Editing a nanobody against a DUF6973 protein

The nanobody covers a largely helical patch and adjoining loops on a DUF6973 domain-containing protein from Enterobacterales. Nonpolar and aromatic side chains sit there among charged and polar ones.

Target: MALEEHYEDYKNLSKQITESEKVFFVNDPYSIPIIHSAAQEASNETKRLFGINGHNDLSDAFRHCYFAAMLSRNLGYYDALDYLNAHESSPNNPIREKRMDTQNNYIGADIGRTQKRNSELSAMCFQAAQGGKLALY

Starting nanobody: EVQLVESGGGLVQPGRSLTLSCAASGFTFRILTEGWYRQAPGKQRELVAAINTQRANYADSVKGRFTISRDNAKNSIYLQMNSLRPEDTALYYCAAYALLGGIIPLYWGQGTQVTVSS

Here is the predicted structure of the unmutated complex.
């Protein structure tokens, strides 16, 4: 879906969610404020570090990494991946963007297993971005 | 029409307690979860606590000091704030996440000011 290509895809739950996200949220409603809050923090930190919330660029790769890291720390690795896969599951999601986002979500979820505070998770994702470790379009 | 009305804010000294209340009305659709957010001047709004029928969760900065609860008969949620600190000073908002078709709309109250000053 075209909206999933935009730099703020995670943070606006008033926009159309995927059917898999709806099922996730109905089965696990306590996660909704956690996911929403993490999306806002990821967007704010991306703008702070890169000056923009871009689409399919390095800032977008960082944002996915950092968002996934916070979810993995806060929800647990497997529940975070379940949500992230649900988020990426739109049948209209371009395959190249889905592959990029999924890879960065995995990298971020692994980083989140370290259980570090936000500033450290952000630094780790930033180092991954600057070091060429994150997927780009 | 959906309304969330907060009350209970005020000026208190560090170490004291306050209880915030939020009365909900006008919901004709399913509420999935409810919570409290806060916003200090010049800062981003942040999640403080959330509750649903199964459990509650808390921001790390308030864990052990704040308790969220729900009274279903009064359609209300509460935030018991103990051991208040100057950094808890903020406008506190009640929030509700609902399910409406294919979206999760977020509803806000007007906010109630909490000021912790020595």
């Amino acid at each position: 879906m075209a909206l999933e290509e935009h730099y703020e895809d995670y943070k606006n739950l008033s926009k159309q969610i995927t059917e898999s996200e709806k099922v996730f949220f109905v089965n696990d409603p306590y996660s909704i404020p956690i996911i929403h809050s993490a999306a806002q923090e990821a967007s704010n930190e991306t703008k702070r570090l890169f000056g923009i919330n871009g689409h399919n660029d390095l800032s977008d790769a960082f944002r996915h990494c950092y968002f996934a890291a916070m979810l993995s720390r806060n929800l647990g690795y497997y529940d975070a991946l379940d949500y992230l896969n649900a988020h990426e599951s739109s049948p209209n999601n371009p395959i190249r963007e889905k592959r990029m986002d999924t890879q960065n979500n995995y990298i971020g979820a692994d980083i989140g297993r370290t259980q570090k505070r936000n500033s450290e998770l952000s630094a780790m994702c930033f180092q991954a971005a600057q070091g060429g470790k994150l997927a780009l379009y | 029409e959906v309304q969330l009305v907060e009350s209970g804010g005020g000026l208190v000294q560090p170490g004291r307690s306050l209880t915030l209340s939020c009365a909900a009305s006008g919901f004709t659709f399913r509420i999935l979860t409810e919570g409290w957010y806060r916003q200090a001047p010049g800062k981003q709004r942040e999640l403080v606590a959330a509750i649903n029928t199964q459990r509650a969760n808390y921001a790390d900065s308030v864990k052990g000091r704040f308790t969220i609860s729900r009274d279903n008969a009064k359609n209300s949620i509460y935030l018991q704030m103990n051991s208040l600190r100057p950094e808890d000073t903020a406008l506190y908002y009640c929030a509700a996440y609902a399910l409406l078709g294919g979206i999760i709309p977020l509803y806000w109250g007007q906010g109630t000011q909490v000021t912790v000053s020595s």

Numbering runs sequentially along each chain, without an antibody scheme. Each round edits the parent, the best design so far. All structures and outcomes are computed rather than measured, and real binding may differ.

In the binder's CDR2, N52 rests against target Y30. Is binding better after N52->M, or not? Not: it is predicted to be worse, and the parent stays. The variant has no reliable placement on the target. Methionine's long side chain may be hard to fit beside the tyrosine ring.

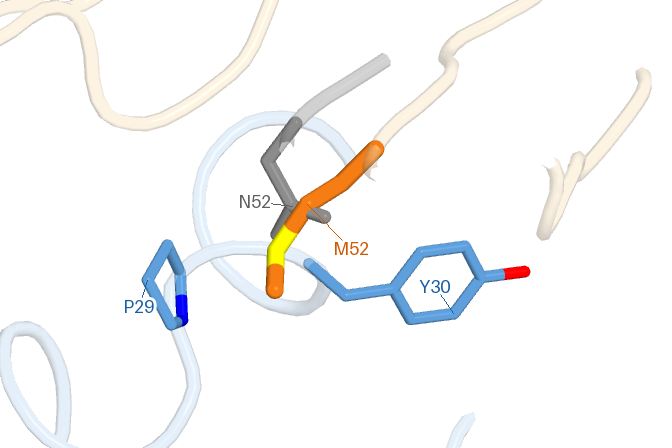
N52->M, with the old side chain gray, the new one orange, and target P29 and Y30 blue. Throughout, dashed lines are the polar contacts of just the one model drawn; a bond that most other predictions lack is treated as absent in the text.

R30 in CDR1 grazes target V26, while in CDR3, I103 meets target S14 and K15 and P105 has no lasting contact. Should R30->Q/I103->E/P105->K be a priority to make? No, predicted binding falls, and the edits are dropped. The new contacts are uncertain, and no single edit can be blamed.

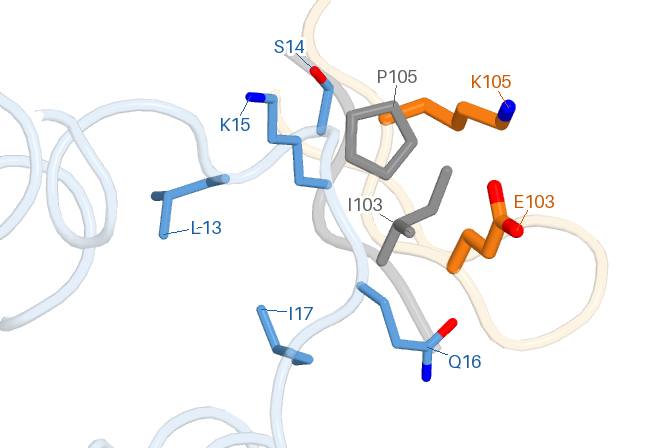
I103->E/P105->K overlaid on the parent's pose, near target L13 through I17.

CDR3's Y97 lies against target L13, I32, P33 and H36, hydrogen bonding to the histidine. Would Y97->K be a step backward? Yes, modelled binding worsens, so tyrosine stays. No clear binding arrangement emerges. A flexible, charged lysine probably replaces a broad ring poorly on this mostly nonpolar patch.

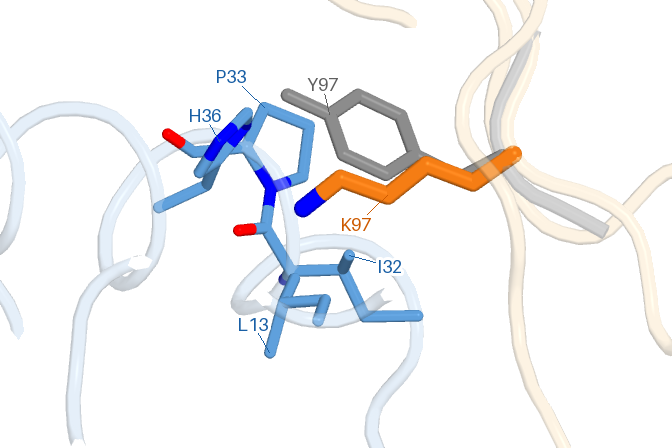
Y97->K overlaid on the parent's pose, with target L13, I32, P33 and H36.

CDR2's R55 forms a salt bridge with target D28 and touches Y30. In CDR3, Y97 covers the patch around target P33, and L99 meets target K22. Suppose R55->Y/Y97->W/L99->A were present: would this be a poorer binder? Yes, a poorer one is predicted, and the parent stands. Its placement is unresolved; the lost charge, larger ring or shortened side chain could each contribute.

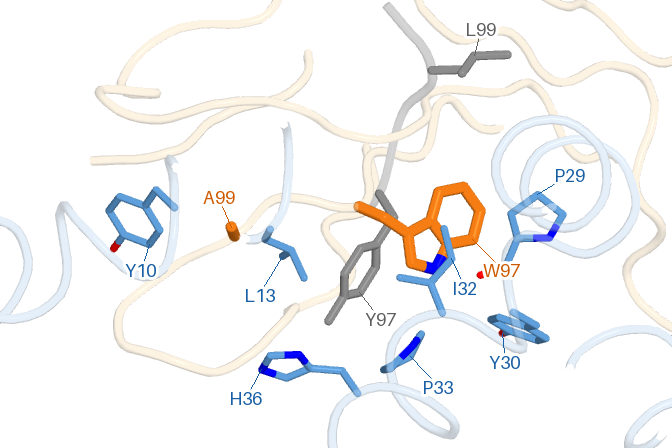
Y97->W/L99->A, with target residues including L13, I32, P33 and H36.

G102 in CDR3 makes a backbone-to-backbone hydrogen bond with target I17. Is binding better after G102->L, or not? Better, the prediction says, and this becomes the parent. Leucine keeps that bond and settles against target Q16, I17, E19 and K22. The added packing probably outweighs two losses: G101's hydrogen bond to target K22 and I103's contact with target K15.

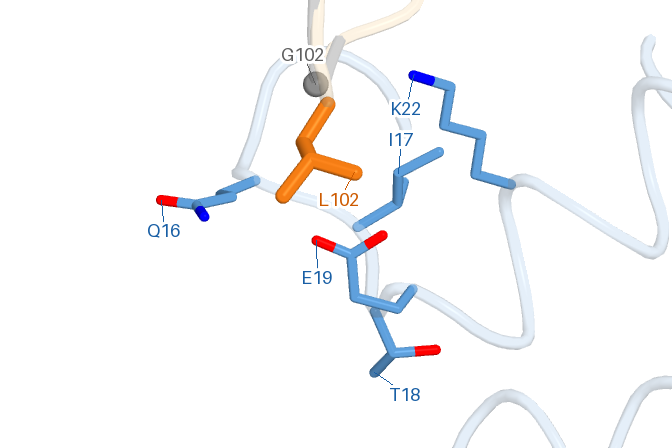
G102->L beside target Q16, I17, T18, E19 and K22.

CDR3's I104 nestles against target I17, F25 and I32. Does I104->L deserve priority? No, binding is expected to fall, so isoleucine remains. The variant cannot be placed with confidence. Both side chains are nonpolar and equal in size, which suggests that this hydrophobic cluster is sensitive to branching.

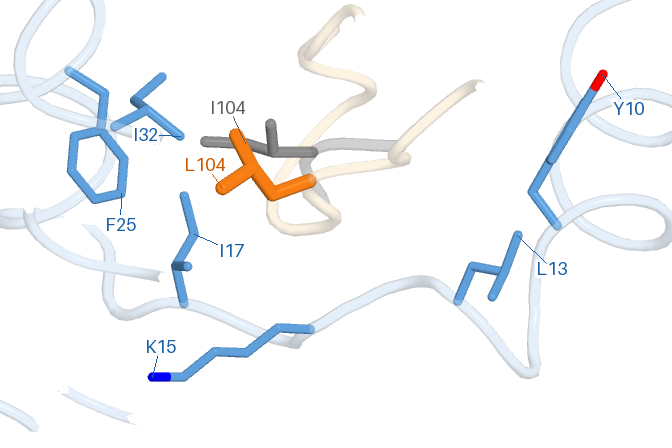
I104->L among target residues including I17, F25 and I32.

Binder R55 now hydrogen bonds to target Y30, Y97 meets target I32, P33 and H36, and I104 sits in the hydrophobic cluster. Would R55->L/Y97->L/I104->Q be a step backward? Yes, a large one in the prediction, and the set is discarded. No dependable complex emerges. Removing hydrogen-bonding groups and putting an amide among nonpolar residues may both cost, but the effects cannot be separated.

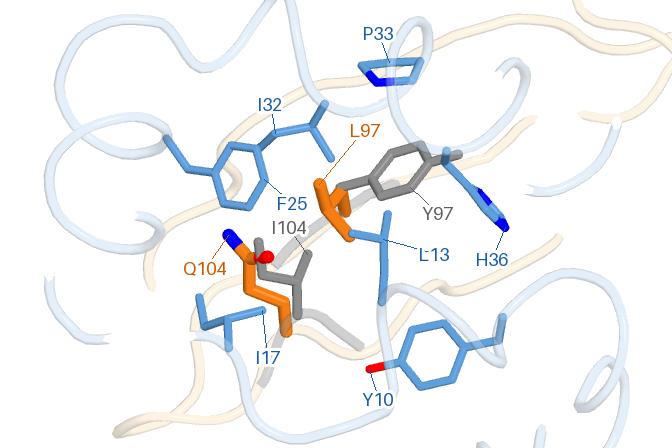
Y97->L/I104->Q overlaid on the parent's pose, near target I17, F25, I32, P33 and H36.

Binder N52 now touches target P29 and Y30. With N52->I present, would the binder be poorer? No, it is predicted to be about as good, and the parent stays. Isoleucine touches the same pair, suggesting that asparagine's amide is dispensable.

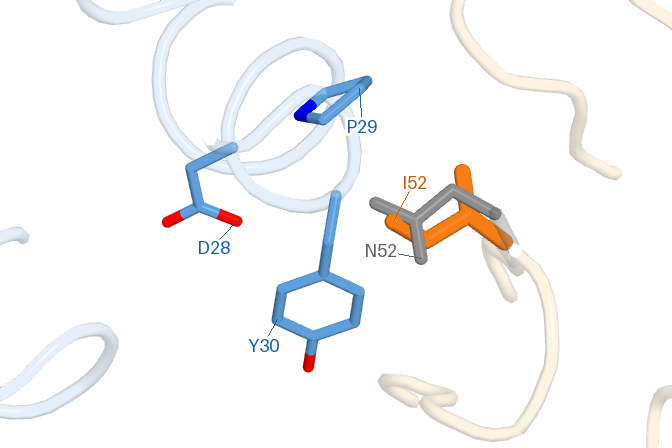
N52->I beside target D28, P29 and Y30.

T33 in CDR1 sits against target P29, I32 and P33. Is binding better after T33->I, or not? It is predicted to be far worse, so threonine is kept. The new contacts cannot be trusted, but replacing a hydroxyl with a larger ethyl group may crowd this close approach to the helix.

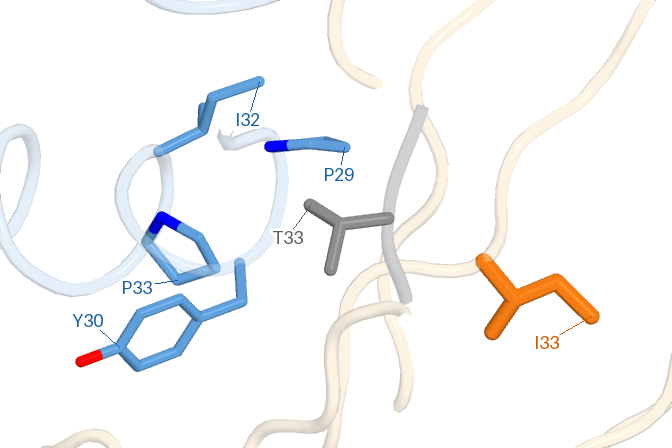
T33->I overlaid on the parent's pose, with target P29, Y30, I32 and P33.

Binder I103 now only brushes target S14, Q16 and I17. Should I103->P be prioritized? No, predicted binding drops sharply, and the edit is set aside. The variant has no settled placement, and such light contacts hardly explain the loss. Proline restricts the backbone and removes its NH, possibly distorting CDR3 between L102 and I104.

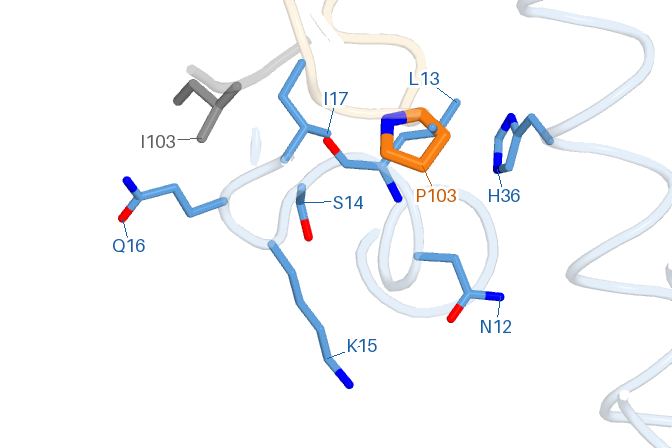
I103->P overlaid on the parent's pose, near target N12 through I17 and H36.

Binder Y97 hydrogen bonds to target H36, L102 lies along target Q16, I17, E19 and K22, and P105 lacks a steady partner. Would Y97->T/L102->I/P105->N be a step backward? Yes, computed binding worsens greatly, and the parent stands. How the variant sits is unclear. Losing the aromatic ring is a plausible cause, though either other edit could matter.

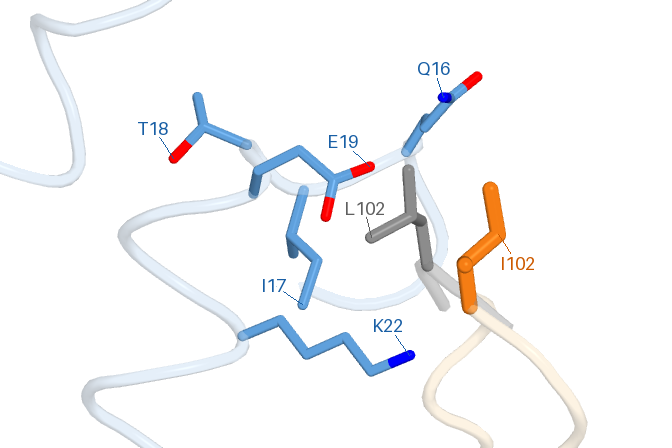
L102->I overlaid on the parent's pose, with target Q16 through E19 and K22.

Binder N52 still contacts target P29 and Y30. Suppose N52->S were present: would the binder be poorer? No, a better one is predicted, and it becomes the parent. Serine keeps both contacts. R55 regains its salt bridge to target D28 and G101 its hydrogen bond to target K22, while I104 loses target I32. Given the methionine and isoleucine results, a small residue may let the neighboring loops seat better.

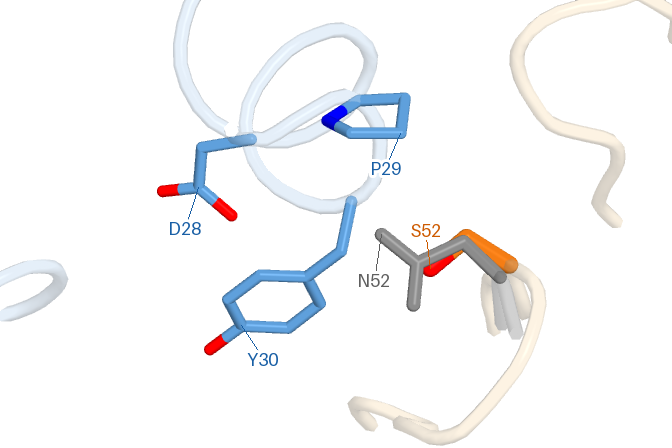
N52->S beside target D28, P29 and Y30.

In CDR2, R55 bonds with target D28 and Y30, A56 skims that tyrosine, and N57 meets target Y30 and I34. Is binding better after R55->K/A56->T/N57->F, or not? Better, by prediction, and all three carry forward. K55 keeps the salt bridge and packing but loses the hydrogen bond to target Y30, while T56 remains peripheral. F57 touches target Y30, I34 and now N74, and I104 recovers target I32. The phenyl ring may cover this partly nonpolar surface better, although its contribution is not isolated.

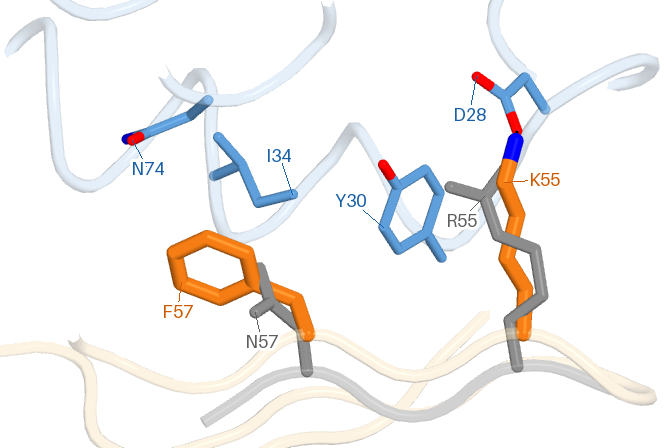
R55->K/N57->F with target D28, Y30, I34 and N74.

Binder L99 leans on target K22. Is L99->Y worth prioritizing? No, expected binding falls steeply, so leucine stays. Tyrosine reaches target V26 as well as K22, but binder L102 loses its packing against target I17, E19 and K22. The bulky ring seems to gain its contact by displacing a more useful neighbor.

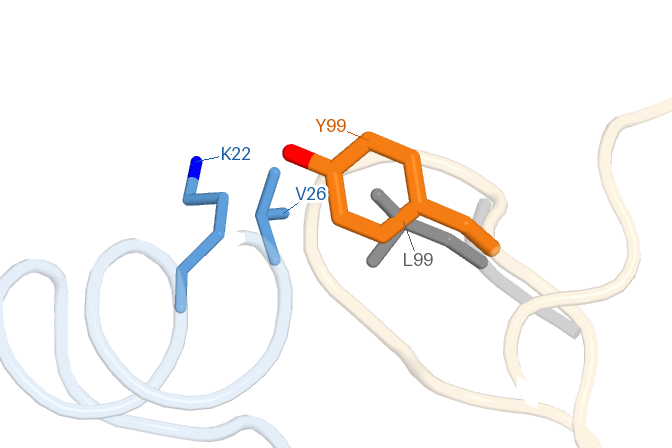
L99->Y beside target K22 and V26.

Binder K55 pairs with target D28 and rests on Y30. Would K55->R be a step backward? No, in the prediction it is more like standing still, and lysine stays. Arginine keeps both contacts and adds a hydrogen bond to target Y30, while binder W108 gains packing and a hydrogen bond with target D9. These extras bring no clear benefit, so either positive side chain appears sufficient.

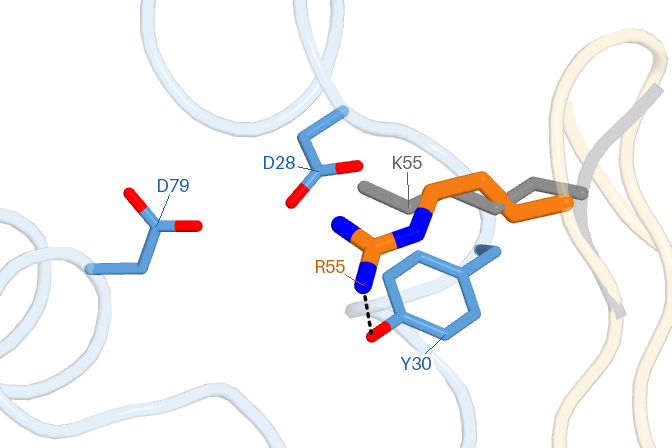
K55->R with target D28, Y30 and D79.

Binder P105 still makes no consistent contact. With P105->K present, would the binder be poorer? No, modelled binding is about the same, and the parent is retained. Lysine just grazes target L13 and S14. Binder I104 and L106 gain backbone hydrogen bonds to target K15 and L13 respectively, and W108 meets target K11, while L102 loses target Q16. The gains may be offset by that loss or by a more flexible loop.

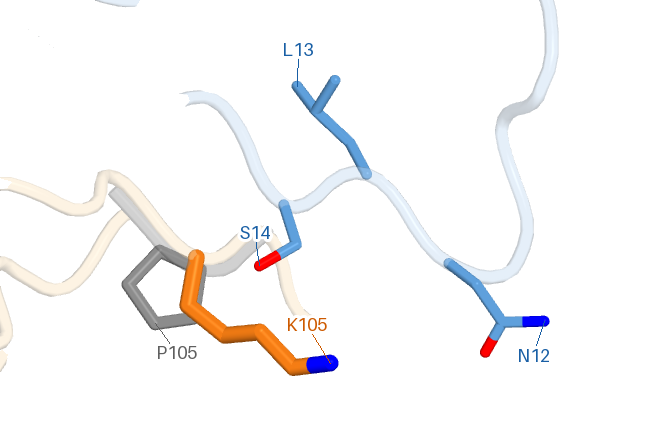
P105->K near target N12, L13 and S14.

The best design carries N52->S/R55->K/A56->T/N57->F/G102->L. It is predicted to bind far better than the start, with moderate confidence in its interface.

Final nanobody: EVQLVESGGGLVQPGRSLTLSCAASGFTFRILTEGWYRQAPGKQRELVAAISTQKTFYADSVKGRFTISRDNAKNSIYLQMNSLRPEDTALYYCAAYALLGLIIPLYWGQGTQVTVSS

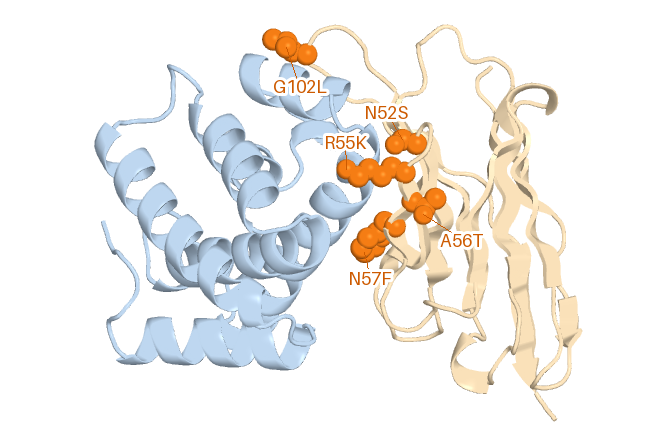
The final complex, with the target pale blue, the binder pale orange, and side chains changed from the start as orange spheres.

The predictions favor a binder whose CDR3 brings closely fitted, largely nonpolar side chains: Y97 against target I32, P33 and H36, L102 along the loop around target I17, and I104 against target I17, F25 and I32. In CDR2 they favor a small serine at 52, lysine or arginine at 55 facing target D28, and possibly phenylalanine at 57 over target Y30 and I34.

They disfavor isoleucine at binder position 33, methionine at 52, lysine at 97, tyrosine at 99, proline at 103 and even leucine at 104. Extra contacts alone do not ensure better predicted binding, so new side chains should suit the space available and preserve their neighbors' packing.